The binder covers a helix of a bacterial nucleotidyltransferase, along with the neighbouring loops and the edge of a strand, on a surface where aromatic and aliphatic side chains lie between charged ones. All structures and binding effects described here are computed, and would need experiments to confirm them.

The target sequence: MTDTIRNKKQIIELLKQNDQKIKSFGVSKIGLFGSFVKNIQNKNSDIDLIVEFEEGEKSYSKFINLAFFLEELLGRKVDLLTDKSLSPHLGHYILNETEYVPL

The starting design, a 94-residue minibinder: PSLLDRLRRAARAIRSPELRARGERLADDVEAWLAGRGVASAIELTRRALEIWLEWERENGAPPAADDPVAQVYRLVHLIVGRHFGFPPDPAFQ

This is the structural model for those sequences.
């Protein structure tokens, strides 16, 4: 079993190491938000991620297969959002705290 | 009939009692999720549908035929959840 993710640095490192695989799902950007960014996570915290798809690449198959890949990679449940799933007021809050990983 | 009605019909048609019970519970949870009352995420609902498919495949030695109730449960969960999130029609399921 892989090591348990404990902090955002570990998440960011794994995402960077797998950048080409993540891009293969049609993703242009991936960011971390929520408890791991705020350093208030515990052993049961889900990992909150937001993605942007390249123009014309968006499909539920790509979205869900990315989510499955990320859960296997990170060893935790993932809550995966797109920029299009954000409401105007909640979206600003989430985007302001999001830490993007260079792909 | 609605996609949810079709999902329930497919789940009830699963011949394996164990897989049928899982399919029927999945349909209940999809309904709750659509109504904003469920605790399961879209990822969890879709994974549960896939797990029913994979267990059937393991037991039978080949993937279910497209018209098999198990394949229809997976297809319908995928369509329901994708539509709810506003994803475009998925060519893989056309």
């Amino acid at each position: 079993m892989t090591d348990t993710i404990r902090n955002k640095k570990q998440i960011i490192e794994l995402l960077k190491q797998n950048d080409q695989k993540i891009k293969s799902f049609g993703v242009s950007k991936i960011g971390l938000f929520g408890s791991f960014v705020k350093n208030i996570q515990n052993k049961n915290s889900d990992i909150d991620l937001i993605v942007e798809f390249e123009e014309g690449e968006k499909s539920y198959s790509k979205f869900i297969n990315l989510a499955f890949f990320l859960e296997e990679l990170l060893g935790r449940k993932v809550d995966l959002l797109t920029d299009k799933s954000l409401s105007p007021h909640l979206g600003h809050y989430i985007l302001n705290e999001t830490e993007y990983v260079p792909l | 009939p609605s996609l949810l009605d079709r999902l329930r019909r497919a789940a009830r048609a699963i011949r394996s009692p164990e897989l049928r019970a899982r399919g029927e519970r999945l349909a209940d949870d999809v309904e709750a999720w659509l109504a904003g009352r469920g605790v399961a995420s879209a990822i969890e609902l879709t994974r549960r549908a896939l797990e029913i498919w994979l267990e059937w495949e393991r037991e039978n030695g080949a993937p279910p035929a497209a018209d098999d109730p198990v394949a229809q449960v997976y297809r319908l969960v995928h369509l329901i959840v994708g539509r709810h999130f506003g994803f475009p029609p998925d060519p893989a399921f056309q």

The target's Y60, F63, I64, A67 and F68 form the hydrophobic middle of the site, bordered by K58, S59, S61, E71 and K77. The binder faces them with its third and fourth helices and nearby loops. Each mutant is compared with the working design, the best so far.

What happens with L to N at position 50, where the binder's third helix rests on target F68? The mutant comes out behind in the prediction. Asparagine still reaches F68, but a polar amide is probably a poorer partner for the ring. Binder H78 also loses contact with target S61.

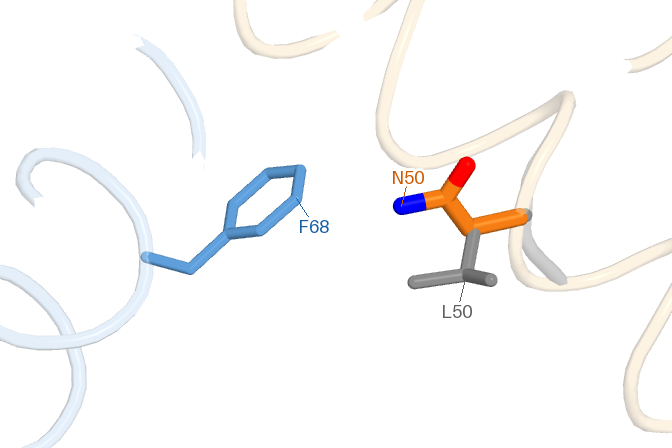
L to N at position 50 beside target F68, with the old side chain gray, the new one orange and target residues blue. The close-ups each come from a single predicted structure, whose polar contacts are dashed; some don't hold up in repeat predictions, and the text doesn't count them.

What if that substitution comes with R to S at position 47 and D to N at position 90? Binder R47 lies against target F68 and forms a salt bridge with E71, while the loop residue D90 hydrogen-bonds to target S61. Predicted binding is far worse, with no reliable placement of the binder. Losing both charged anchors may compound the loss of leucine.

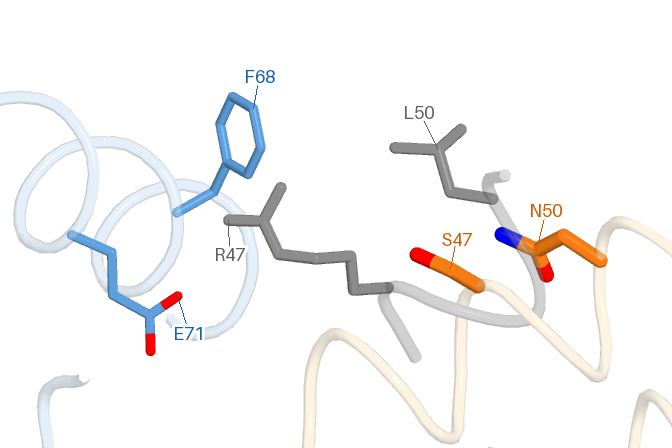
R to S at position 47 and L to N at position 50, with target F68 and E71.

How about A to V at position 42, which grazes target Y60 and I64, plus D to S at position 90, the partner of target S61? The pair is predicted to be very harmful, and the binding geometry becomes uncertain. Serine may be too short to replace aspartate's hydrogen bonds, though valine could also be responsible.

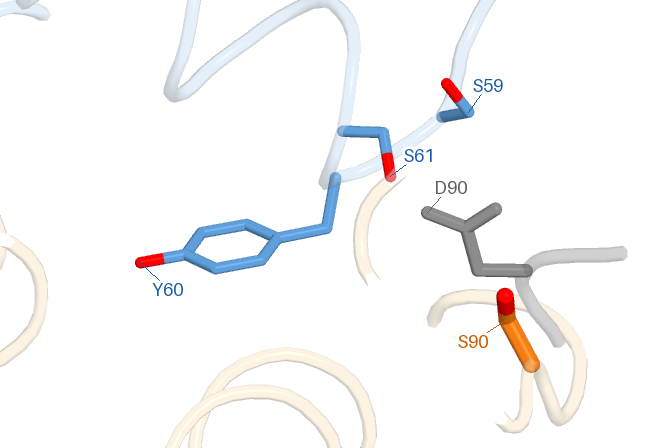
D to S at position 90, laid onto the earlier pose beside target S59, Y60 and S61.

What comes of S to D at position 41, I to K at position 43 and V to F at position 81? Binder S41 has no lasting contact, I43 sits on target I64, A67 and F68, and V81, in the fourth helix, meets target Y60. This mutant comes out far ahead in the prediction and becomes the working design. Lysine keeps contact with target I64 and F68, adding a salt bridge to E71 and a hydrogen bond to the V78 backbone. Aspartate brushes target K77, which loses its salt bridge to binder E44. Phenylalanine plausibly gives target Y60 a broader packing surface, but the gain belongs to the trio.

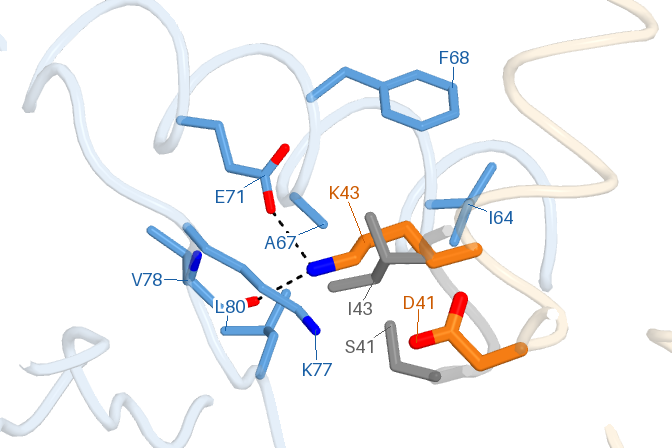
I to K at position 43 and S to D at position 41, with target I64, F68, E71, K77 and V78.

And K to L at position 43, T to Y at position 46 and D to T at position 90? The lysine pairs with target E71, the threonine hydrogen-bonds to Y60 while touching I64 and F68, and the aspartate holds S61. The mutant is predicted to bind far worse, and no dependable complex emerges. Lost polar contacts or crowding by tyrosine could explain it.

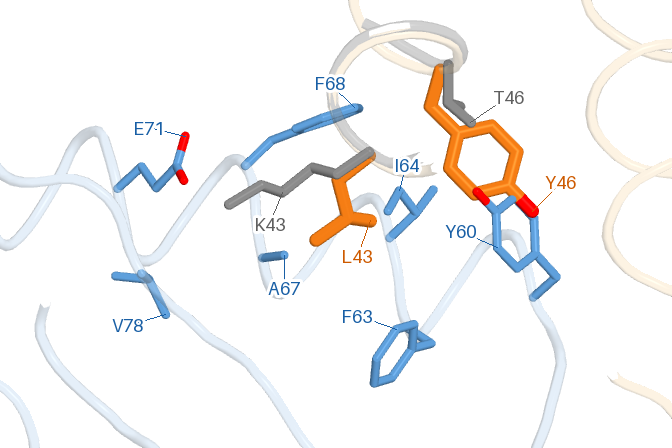
K to L at position 43 and T to Y at position 46, laid onto the earlier pose near target Y60, I64, F68 and E71.

What about D to H at position 41 and G to V at position 82, which only skim target K77 and Y60, respectively? The pair falls far behind in the prediction, leaving the binder's position unclear. Such light contacts explain little, although there may be no room for valine in place of glycine.

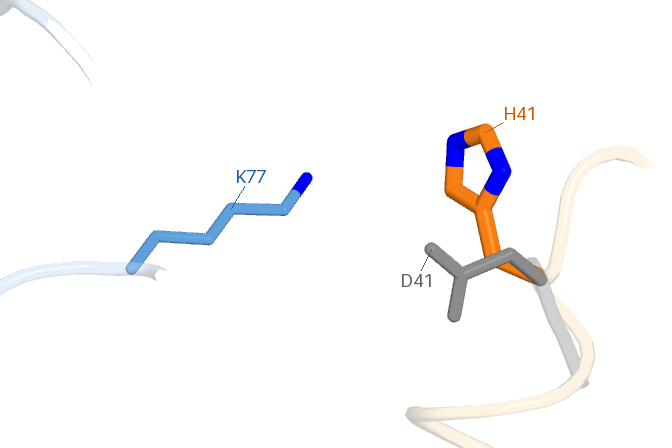
D to H at position 41, laid onto the earlier pose beside target K77.

How does F to Y at position 81 fare with F to V at position 87? Both binder rings touch target Y60, and the loop residue F87 also covers target K58, S59 and F63. The combination is predicted to be very harmful and yields no trustworthy arrangement. Valine probably cannot cover the same area, and the added hydroxyl may carry its own cost.

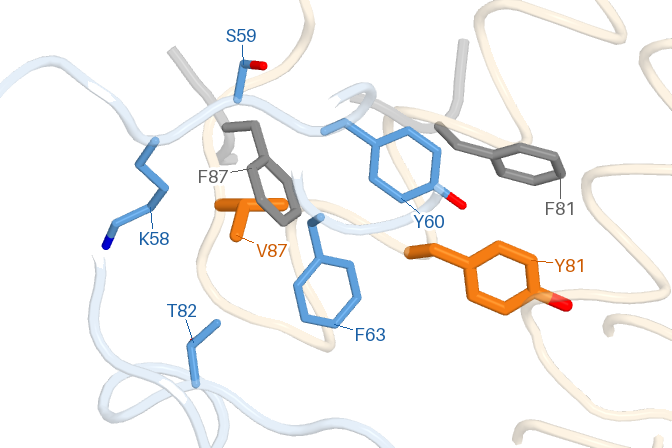
F to V at position 87 and F to Y at position 81, with target K58, S59, Y60 and F63.

What does H to F at position 78 do, where histidine lies against target Y60 and S61? It is predicted to bind worse. Phenylalanine keeps both neighbours and reaches target I64, while binder T46 loses contact with target F68. The more hydrophobic ring may disturb the fit nearby.

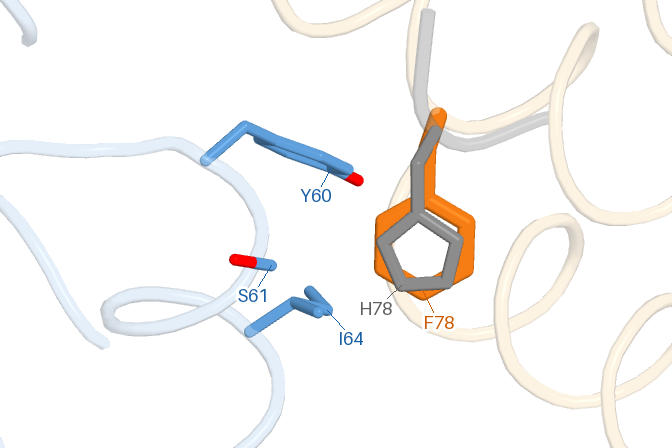
H to F at position 78, with target Y60, S61 and I64.

What follows from T to H at position 46, Y to R at position 74 and F to L at position 81? The threonine and phenylalanine both engage target Y60, while the tyrosine just reaches target N65. The prediction puts this mutant far behind, without a credible bound structure. Disruption around Y60 is a reasonable guess, but the effects cannot be separated.

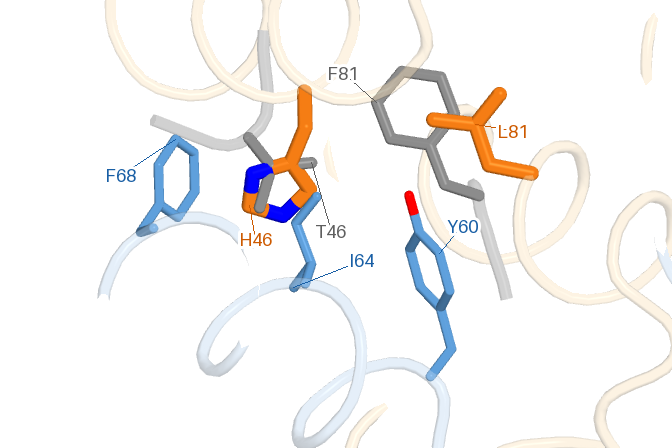
T to H at position 46 and F to L at position 81, with target Y60, I64 and F68.

What about A to H at position 42, K to I at position 43 and H to R at position 84? Binder A42 grazes target Y60, K43 bonds to target E71 and V78, and H84 has no regular partner. The set is predicted to be harmless but no real help, so it is not kept. The new histidine hydrogen-bonds to target Y60 and touches F63, isoleucine trades lysine's polar bonds for contact with target A67, and arginine finds no partner. Gains and losses may cancel.

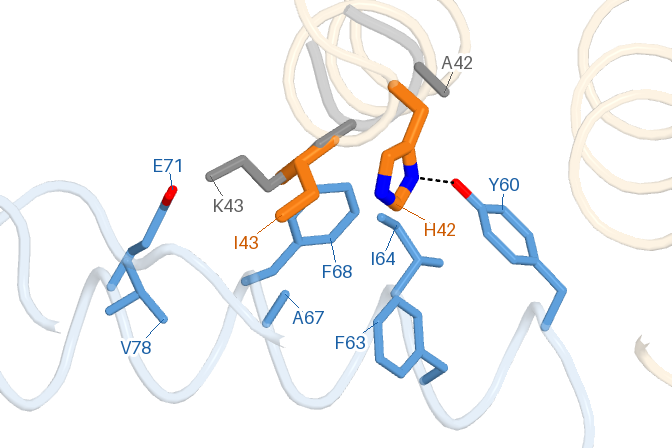
K to I at position 43 and A to H at position 42, with target Y60, F63, A67 and E71.

How do D to M at position 41, R to D at position 47 and Y to T at position 74 play out? The arginine engages target F68 and E71, whereas the other two only brush target K77 and N65. Binding is predicted to be far worse, with no settled docking. A likely contributor is repulsion between the new aspartate and target E71.

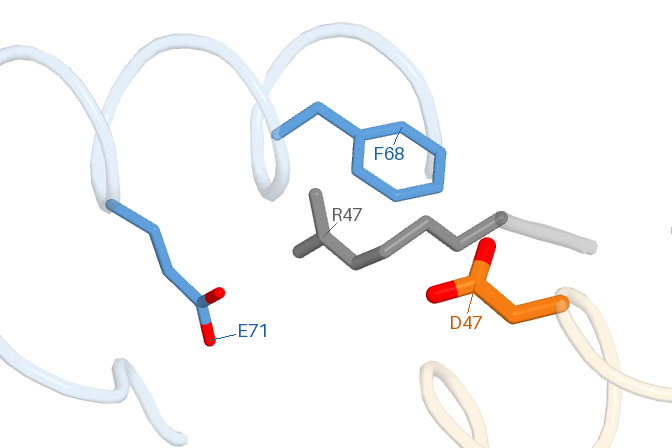
R to D at position 47, with target F68 and E71.

What of V to T at position 39, K to Q at position 43 and H to Q at position 78? The valine makes no consistent contact, the lysine bonds to target E71 and V78, and the histidine meets target Y60 and S61. Together the substitutions are predicted to be harmful. Binder Q43 hydrogen-bonds to both of lysine's polar partners but loses the salt bridge and target F68, and binder Q78 lets go of target S61. These losses seem to outweigh new contacts elsewhere.

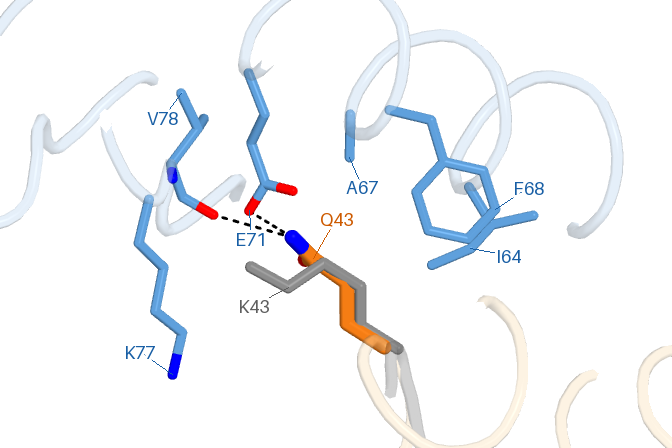
K to Q at position 43, with target I64, F68, E71 and V78.

What if K to I at position 43, again replacing the partner of target E71 and V78, accompanies F to L at position 85, which leans on target Y60? The mutant comes out ahead in the prediction, and both substitutions enter the working design. Isoleucine settles on target I64, A67 and F68, while leucine hardly reaches Y60. Hydrophobic packing can apparently stand in for lysine's bonds, though the contacts do not show why the pair gains.

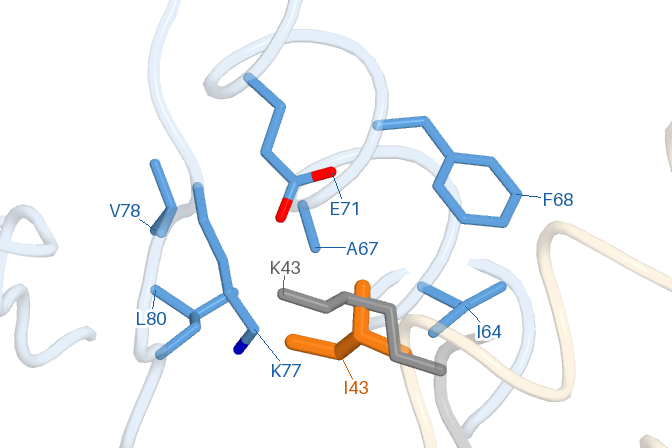
K to I at position 43, with target I64, A67, F68 and E71.

How about T to L at position 46 with F to I at position 81? Both old residues engage target Y60, and threonine also touches I64 and F68. This mutant is predicted to bind far worse. Leucine retains only I64, isoleucine scarcely meets Y60, and binder L50 loses target F68. New contacts form elsewhere, but apparently cannot make up for the looser hold on these rings.

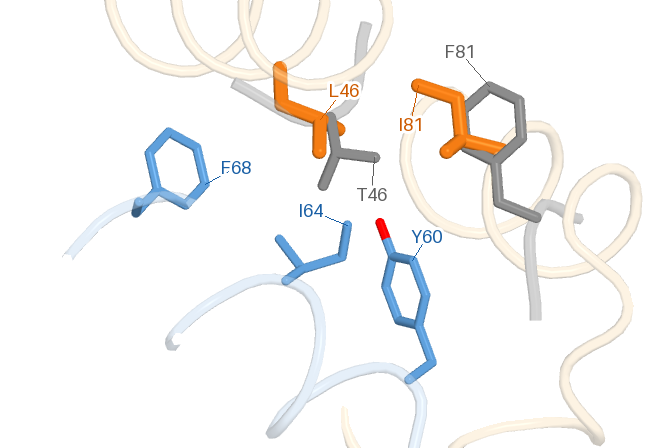
T to L at position 46 and F to I at position 81, with target Y60, I64 and F68.

What does R to F at position 47 do to the binder's contact with target F68 and E71? The substitution comes out far behind in the prediction. Phenylalanine still rests on F68 but cannot pair with E71, which suggests that arginine's charge matters greatly here.

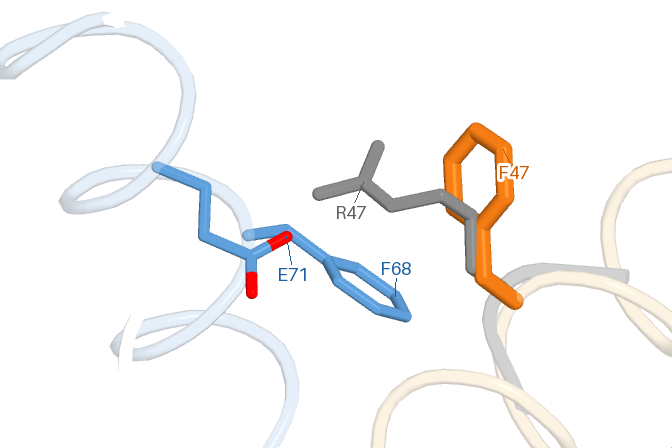
R to F at position 47, with target F68 and E71.

And A to H at position 42 alone, where alanine lightly touches target Y60 and I64? It is predicted to be helpful and is kept. Histidine hydrogen-bonds to Y60 and lies against both Y60 and F63, probably filling space that alanine leaves open. It makes the same contacts in the earlier neutral mutant, where the other sequence differences may mask the benefit.

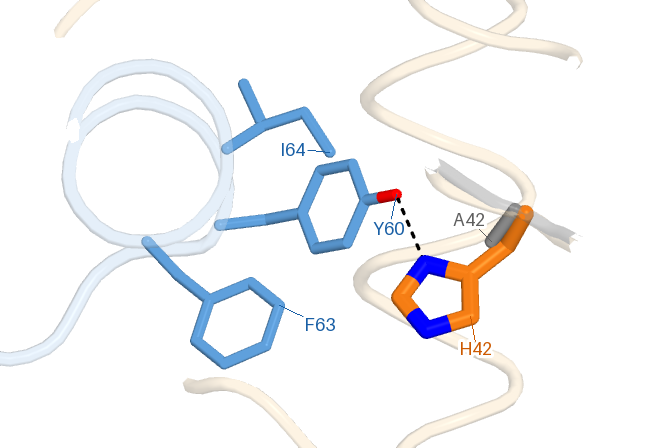
A to H at position 42, with target Y60, F63 and I64.

The best design overall carries S to D at position 41, A to H at position 42, V to F at position 81 and F to L at position 85, with position 43 back to isoleucine. It is predicted to bind far better than the start, through a confidently modelled interface.

Its sequence: PSLLDRLRRAARAIRSPELRARGERLADDVEAWLAGRGVADHIELTRRALEIWLEWERENGAPPAADDPVAQVYRLVHLIFGRHLGFPPDPAFQ

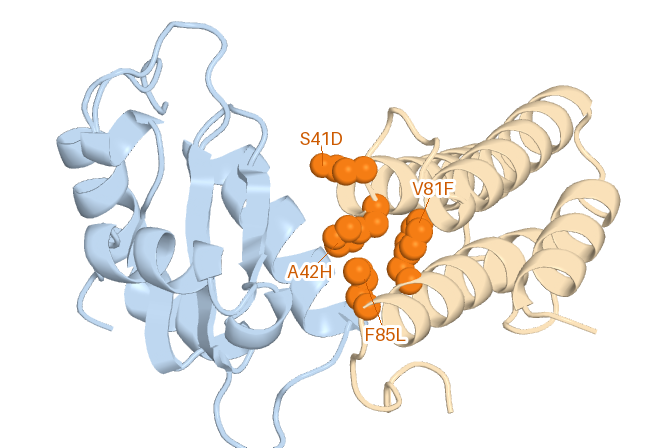
The whole final complex, with the target pale blue, the binder pale orange and side chains that differ from the start as orange spheres.

The predictions favor a binder that surrounds target Y60, with histidine at 42 and threonine at 46 for hydrogen bonds, and histidine at 78 and phenylalanines at 81 and 87 for packing. The target's I64 and F68 patch suits isoleucine or lysine at 43 and leucine at 50. At the edges, the favored designs keep arginine at 47 for target E71 and aspartate at 90 for target S61. Single substitutions support the choices at 42, 47, 50 and 78, while the rest are inferred from combinations. The predictions argue against removing the positive charge at 47, placing a polar amide at 50 or phenylalanine at 78, enlarging 46, or shrinking the rings at 81 and 87.